The starting design was a 116-residue nanobody directed at a bacterial polyhydroxyalkanoic acid system protein.

Target sequence: MEKIIERKLEAGSSIKLQEKLDSRMNELKKKFGGEEMSYYWGQEKKKLMIKSRYFTGEIHLTPKSLQMWIDIPFLFRPFKGKVVTELTNEINSIVNNGENYENTQQAV

Starting nanobody: QVQLQESGGGLVQAGGSLRLSCAASGNTSGINDMGWYRQAPGKEREFVAGILFGRILYADSVKGRFTISRDNAKNTVYLQMNSLKPEDTAVYYCAAFDSSDFRDYWGQGTQVTVSS

Predicted complex (target, then binder):
């Protein structure tokens, strides 16, 4: 797995991020169906494991940081940039708490 | 397990053409994505063309000269290479992704040599 993003967190914000991540994962699972994407939390909700048709990922949470790790099969290397960009945008949206954010735009 | 076998490589003059084939065998039920990579001496393996996520993609260096196609009934992907250049000289590898075990599968490669 390769780390694609690391964000420093404000003290006490990791619990809110757990809730936001869980909600976002439920939305994505509902949108794409459980056969295309699945996720589960590890112990104490410190890791969120994500499995999709095209990549696997882990979000690692500590009180101080959020990291995103991915594993993309080499055949899909041409899409790596798009995948990293989309994941980075999703993580930044969740971490920034969406100040002045409108929920009228949805990712595919 | 999935096995891939490339064929159709060889020596060709610049401006010439070759057609590569890659046949998939074994348990191919999870194979929906296939493509071609190449590796020249001293270079990293690079993408050439693929049928990925239901789309056809080409590296910029081969657009307009190479055409990828697939015969689903035969589990075979083809690479038609036209207007070949010396810089196309490489070992060409077929690759397939099996979603059922989340693994890439690779052929042994076929040599393409383009003489000036």
């Amino acid at each position: 797995m390769e780390k694609i993003i690391e964000r420093k967190l404000e003290a006490g914000s990791s619990i809110k991020l757990q809730e936001k991540l869980d909600s976002r994962m439920n939305e994505l699972k509902k949108k794409f169906g459980g056969e295309e994407m699945s996720y589960y939390w590890g112990q104490e909700k410190k890791k969120l494991m994500i499995k999709s048709r095209y990549f696997t990922g882990e979000i690692h949470l500590t009180p101080k940081s959020l990291q995103m790790w991915i594993d993309i099969p080499f055949l899909f290397r041409p899409f790596k940039g798009k995948v990293v960009t989309e994941l980075t945008n999703e993580i930044n949206s969740i971490v920034n708490n969406g100040e002045n954010y409108e929920n009228t735009q949805q990712a595919v | 397990q999935v096995q891939l076998q490339e064929s159709g490589g060889g020596l060709v003059q610049a401006g010439g053409s070759l057609r590569l084939s890659c046949a998939a065998s074994g348990n191919t039920s999870g194979i929906n994505d296939m493509g071609w990579y190449r590796q020249a001496p001293g270079k990293e393996r690079e993408f050439v063309a693929g049928i990925l996520f239901g789309r056809i993609l080409y590296a910029d260096s081969v657009k307009g000269r190479f055409t990828i196609s697939r015969d689903n009934a035969k589990n075979t992907v083809y690479l038609q290479m036209n207007s070949l250049k010396p810089e196309d000289t490489a070992v060409y590898y077929c690759a397939a992704f099996d979603s059922s075990d989340f693994r890439d599968y690779w052929g042994q490669g076929t040599q393409v040599t383009v003489s000036s």

Numbering runs sequentially along each chain, not by an antibody scheme. All structures and binding effects here were computed, not measured, and may be mistaken.

The nanobody sat around the target's P73–F76 loop and the helical turn carrying P78 and F79. Binder Y37 and D104 hydrogen-bonded to the backbone of target F74 and L75, while framework W106 and F47 rested against target F74 and P78, respectively. CDR2 covered target Y54, L75, F76 and F79, and CDR3 reached target F55, T56, P73 and F76.

The first variant combined D to Y at position 33, F to Y at position 53 and S to D at position 99. Binder D33 had leaned on target F76, F53 had met target Y54, F76 and F79, and S99 had no stable partner. For predicted binding, the combination was detrimental. The variant could not be placed reliably on the target. Extra bulk and hydroxyls beside the aromatic cluster may have fitted poorly, but no edit could be singled out.

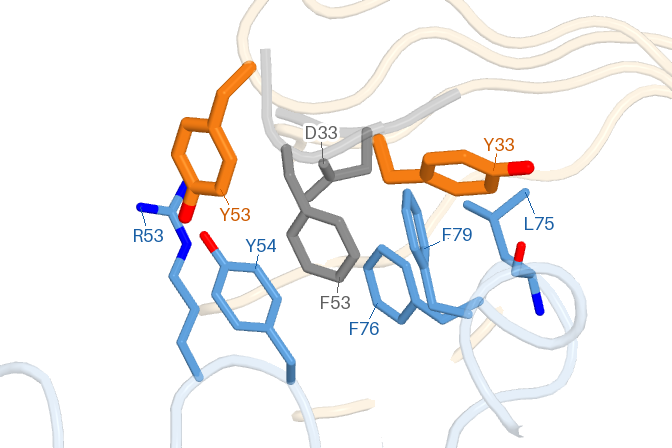
F to Y at position 53 and D to Y at position 33, overlaid on the earlier pose near target Y54, F76 and F79, with old side chains gray, new ones orange and target residues blue. Only one of the repeated predictions is pictured each time, with dashes for its possible hydrogen bonds; the text follows the consensus of the predictions, so the two can differ.

Next came A to W at position 95, where the CDR3 alanine only grazed target L75. Once tryptophan was introduced, the modelled interaction weakened sharply. No dependable pose emerged, probably because an indole needs far more room than there was beside the target loop.

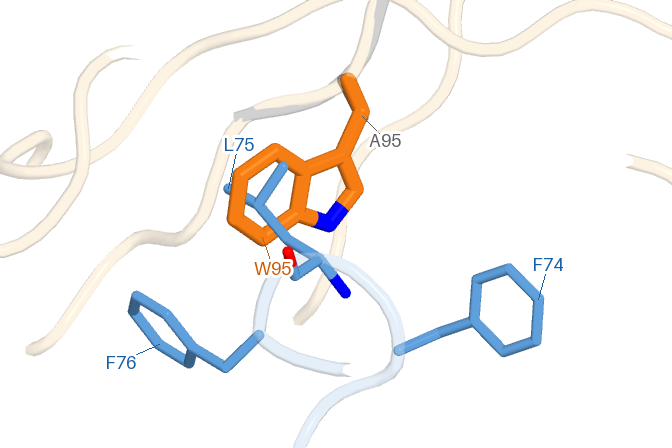
A to W at position 95, overlaid on the earlier pose near target F74, L75 and F76.

The edit D to F at position 33 replaced the CDR1 aspartate lying against target F76. This binder was a weaker predicted hit than the incumbent, the best design so far. Its placement was uncertain. Together with the earlier tyrosine, this suggested that the site suited a short acid better than a ring, despite its aromatic neighbor.

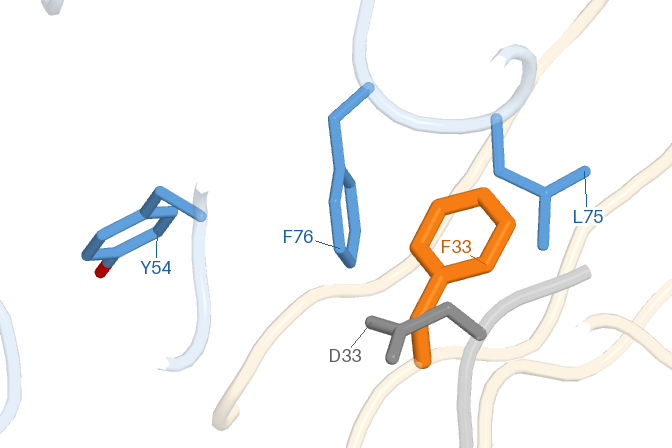
D to F at position 33, with target Y54, L75 and F76.

Another variant carried L to V at position 52, F to L at position 53 and A to R at position 96. Binder L52 had touched target L75, F76 and F79, F53 the aromatic cluster, and A96 just the edge of target L75. Modeling suggested a large loss of affinity. No binding mode was well supported. Valine's shorter reach or a charge near the hydrophobic loop could each have been responsible.

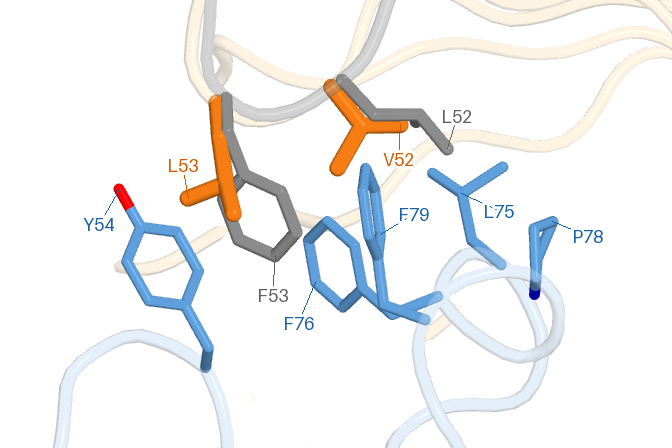
F to L at position 53 and L to V at position 52, overlaid on the earlier pose near target Y54, L75, F76 and F79.

Then F to R at position 53, L to K at position 57 and F to W at position 102 were tried together. Binder F53 had lain on the aromatic cluster, L57 on target F79, and F102 on target F55, T56 and P73. For computed binding, the set was roughly neutral, and it was not kept.

The tryptophan extended its reach to target K51, S52 and Y54, and the lysine lay along target P78 and F79. The new arginine hydrogen-bonded to the backbone of the target's own R53 but brought like charges close, and it no longer touched target F79. Binder Y37 also lost its bond to target L75, so gains and costs may have cancelled.

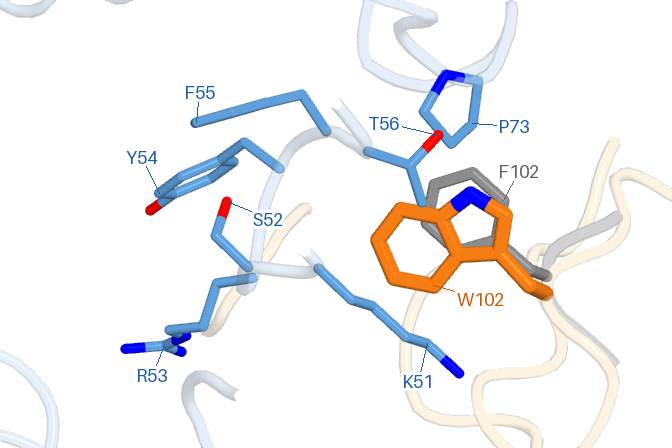
F to W at position 102, with target K51, S52, Y54, F55, T56 and P73.

With G to L at position 35, a side chain was added where glycine had just brushed target L75. The predicted interaction weakened. The complex could not be modelled with confidence; the space left by glycine may have been what accommodated target L75.

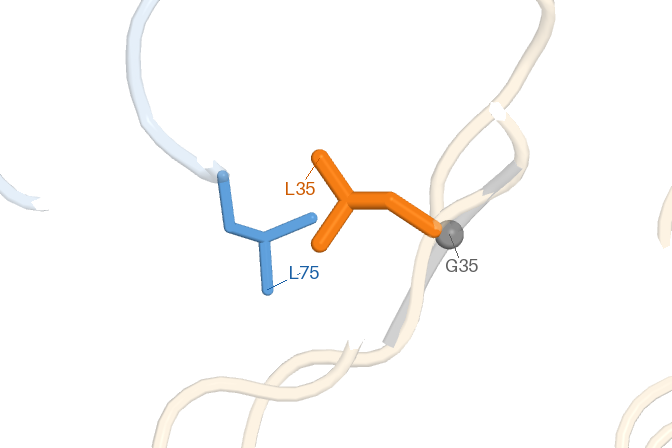
G to L at position 35, overlaid on the earlier pose beside target L75.

The edit F to A at position 97 removed the CDR3 ring that rested on target P73 and F76. The result was a much weaker predicted hit than the incumbent. It had no trustworthy pose. Phenylalanine can stack on both proline and another aromatic ring, and losing it probably removed a central support.

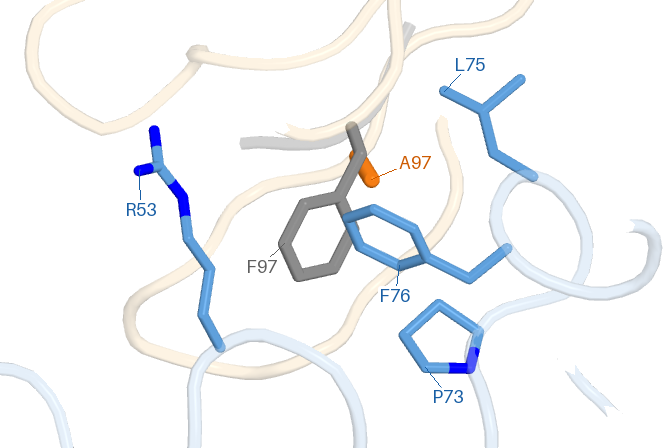
F to A at position 97, with target P73, L75 and F76.

In CDR1, M to D at position 34 changed a residue in only marginal contact with target L75. Modeling suggested that the binder gained affinity, and this variant became the incumbent. The aspartate was just as marginal, so the contacts did not explain the gain. This position usually faces a nanobody's core, so the effect of a charge on folding would be worth checking.

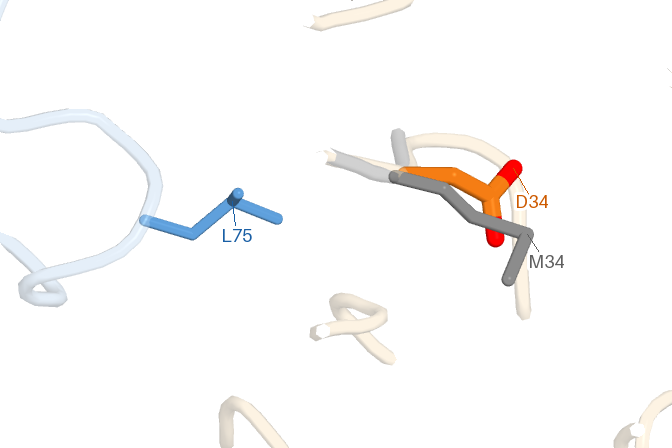
M to D at position 34, with target L75.

On that background came F to Y at position 53, L to V at position 57 and F to V at position 97. The old residues had covered target Y54, F76 and F79, target F79, and target P73 and F76, respectively. For predicted binding, these edits were strongly detrimental. The pose became unreliable. Given the alanine result, losing the ring at 97 was a likely contributor.

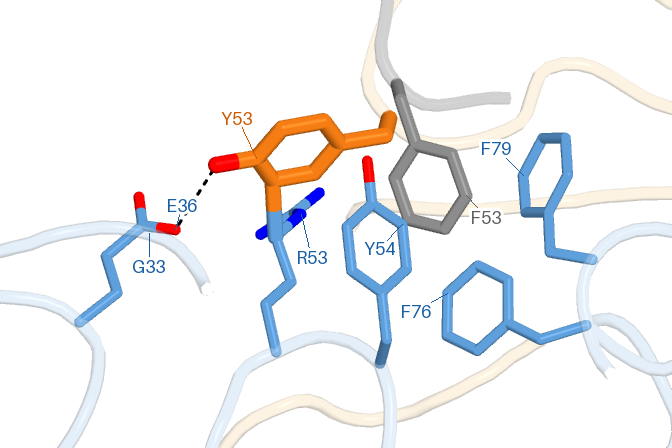
F to Y at position 53, with target R53, Y54, F76 and F79.

Three phenylalanines were changed together: F to Y at position 53, F to L at position 97 and F to Y at position 102. The first two held their earlier contacts, and F102 now spanned target Y54, F55, T56 and P73. Once the edits were introduced, the computed interaction weakened greatly. No convincing complex formed. Leucine may have been a poor substitute for the flat ring at 97, although either new hydroxyl could also have interfered.

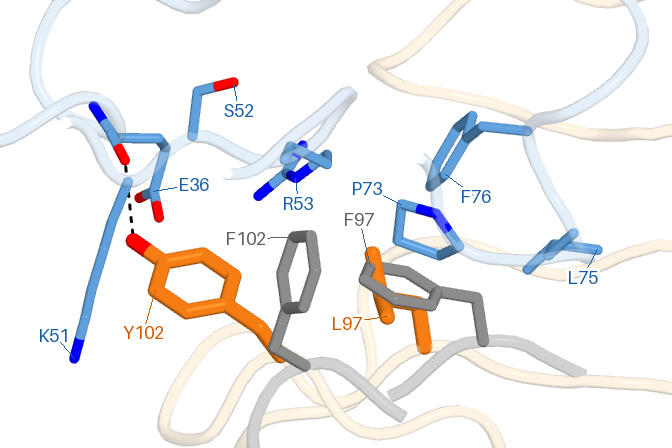
F to Y at position 102 and F to L at position 97, with target K51, S52, P73 and F76.

The next variant joined T to I at position 28, F to L at position 53 and D to E at position 101. Of the old residues, only F53 had steady contacts, with target Y54, F76 and F79. This binder was a far stronger predicted hit and replaced the incumbent.

Leucine kept those contacts and added target R53, while I28 and E101 made no lasting ones. A smaller, more flexible hydrophobe may have settled better among the rings. It was never tested alone, however, and had also appeared in the much weaker variant with V52 and R96, so the credit belonged to the set.

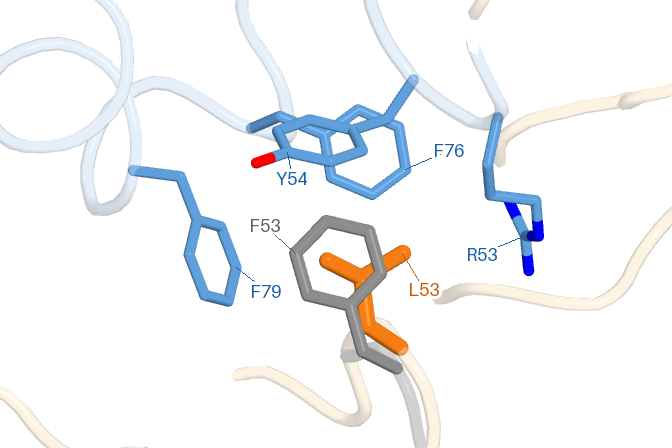
F to L at position 53, with target R53, Y54, F76 and F79.

From there, G to D at position 35, L to F at position 52 and D to N at position 104 were combined. Binder G35 had skimmed target L75, L52 had met target L75, F76 and F79, and D104 had touched target P73 and bonded to the loop backbone. Modeling suggested that much of the affinity was lost. The nanobody found no clear placement. Crowding around target L75 was plausible, as was weaker hydrogen bonding from a neutral amide.

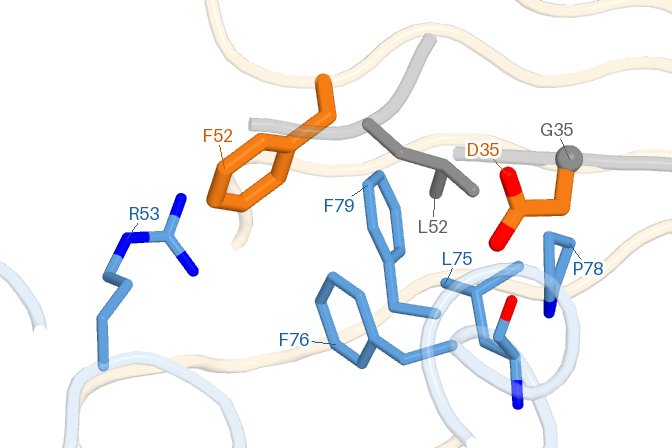
L to F at position 52 and G to D at position 35, overlaid on the earlier pose near target L75, F76 and F79.

Another set comprised D to E at position 33, L to Q at position 53 and D to N at position 104. By now binder D33 formed a salt bridge with target R53 besides touching F76; L53 lay on the aromatic cluster, and D104 held the loop backbone. For modelled binding, the set was severely detrimental. Its pose was unresolved. Altered salt-bridge geometry, lost hydrophobic contact or the missing charge at 104 might each have mattered.

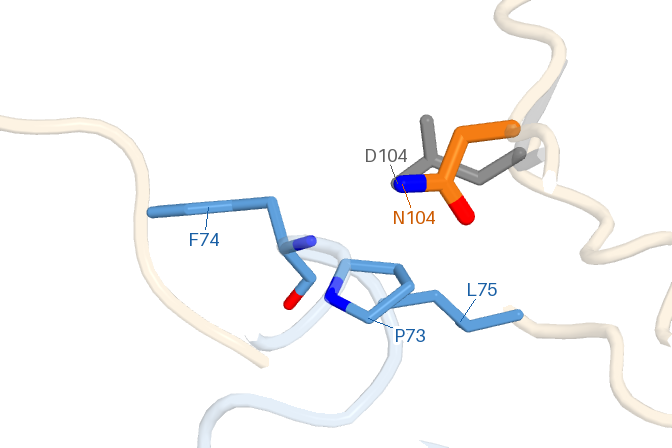
D to N at position 104, overlaid on the earlier pose near target P73, F74 and L75.

The edit L to N at position 57 changed the CDR2 residue covering target F79. With it, the predicted interaction weakened. Asparagine only glanced off the ring. Since lysine had kept this contact, a stretch of nonpolar carbon seemed to matter more than an uncharged tip.

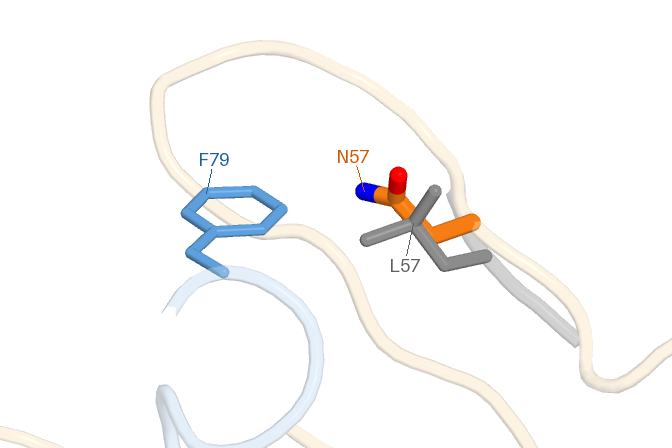
L to N at position 57, with target F79.

Nearby, R to L at position 55 replaced an arginine at the fringe of target F79. The binder was a comparable predicted hit, and the incumbent stayed. Leucine found no consistent partner, although binder L52 picked up target P78. The position appeared too peripheral to contribute much.

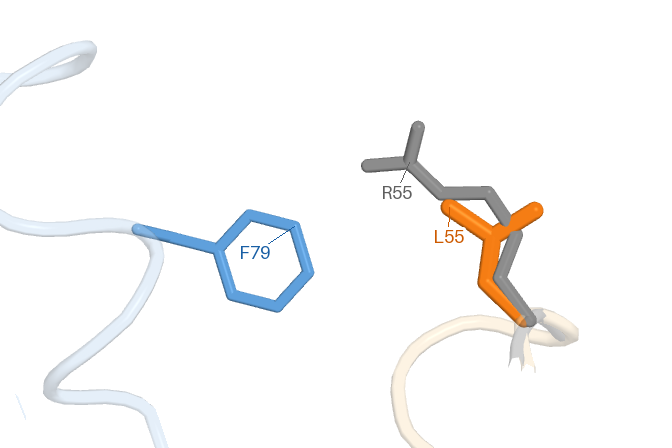
R to L at position 55, with target F79.

The edit A to L at position 95 enlarged the alanine that lightly touched target L75. Modeling suggested that the binder lost affinity. Leucine did reach target F74 and L75, and binder D104 gained packing against F74. However, binder Y37 lost both its hydrogen bond and its packing with target L75, and F102 lost a contact with target K51. As with tryptophan, added bulk probably displaced the loop from its seat.

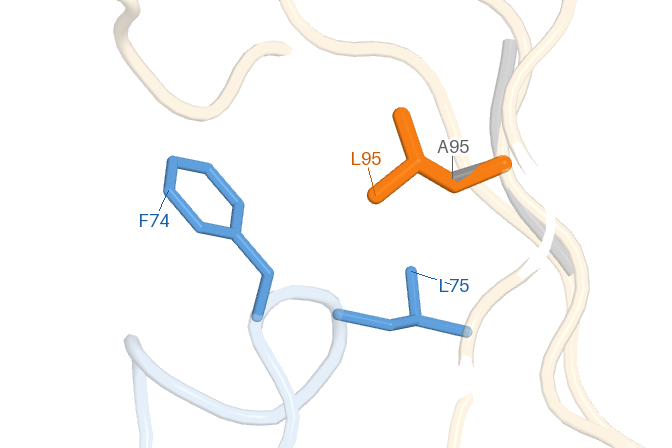
A to L at position 95, with target F74 and L75.

A further variant brought N to D at position 32, L to H at position 57 and F to V at position 97. Binder N32 had been at the edge of target R53, L57 on target F79, and F97 on target P73 and F76. For predicted binding, the edits were highly detrimental. No pose could be trusted. Any attraction between the new acid and target R53 was presumably outweighed by poorer packing at 97 or 57.

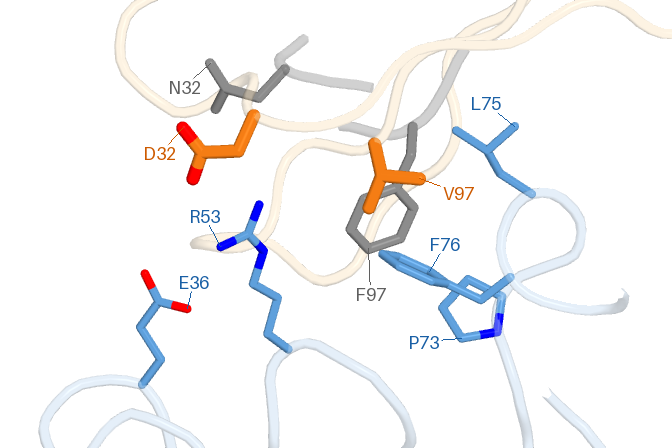
F to V at position 97 and N to D at position 32, with target R53, P73 and F76.

In CDR3, A to W at position 95, A to F at position 96 and F to D at position 97 were made together. Both alanines had grazed target L75, and F97 had rested on target P73 and F76. Once these were introduced, the modelled interaction weakened drastically. The binding mode was undefined. The tryptophan and removal of the ring at 97 had each been very costly alone, so little could be inferred about position 96.

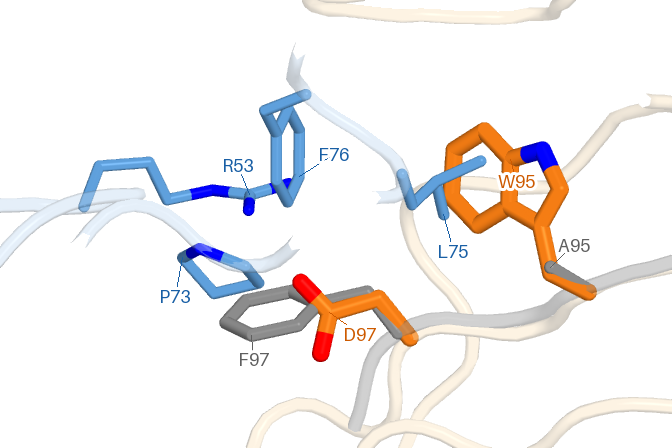
F to D at position 97 and A to W at position 95, overlaid on the earlier pose near target P73, L75 and F76.

The best design overall carried T to I at position 28, M to D at position 34, F to L at position 53 and D to E at position 101. Its predicted binding was far better than the start's, with moderate confidence in the interface.

Best design: QVQLQESGGGLVQAGGSLRLSCAASGNISGINDDGWYRQAPGKEREFVAGILLGRILYADSVKGRFTISRDNAKNTVYLQMNSLKPEDTAVYYCAAFDSSEFRDYWGQGTQVTVSS

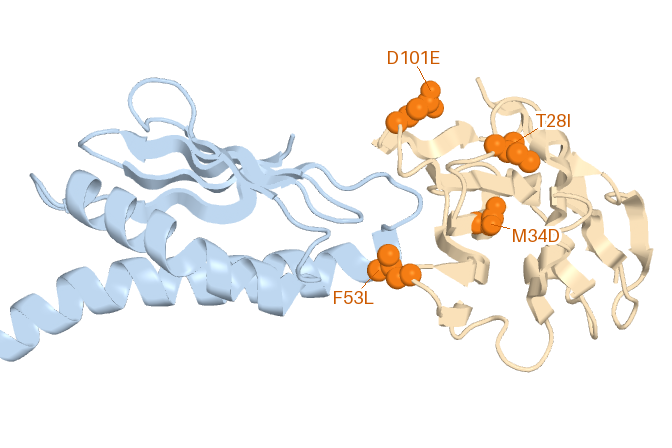
The whole final complex, with the target pale blue, the binder pale orange and side chains that differ from the start as orange spheres.

For this target, the predictions favor a close hydrophobic fit around its P73–F79 segment. Binder F97 had the clearest support, since every variant lacking that ring fared much worse. Leucines at binder positions 52, 53 and 57 covered the patch formed by target Y54, L75, F76 and F79, and an aromatic at 102 spanned target P73 and the stretch from K51 to T56. Framework R45 and W106 flanked target F74, and F47 met target P78.

The favored polar anchors are binder Y37 and D104 on the backbone of target F74 and L75, and a short acid at 33 facing target R53, though Y37 was never edited and D104 only in combinations. The predictions also favor keeping D34, I28 and E101, which made little or no contact; only D34 was tested alone. They argue against rings at 33, a short polar residue at 57, and bulk at 35 or 95, where the target loop appears to need the room.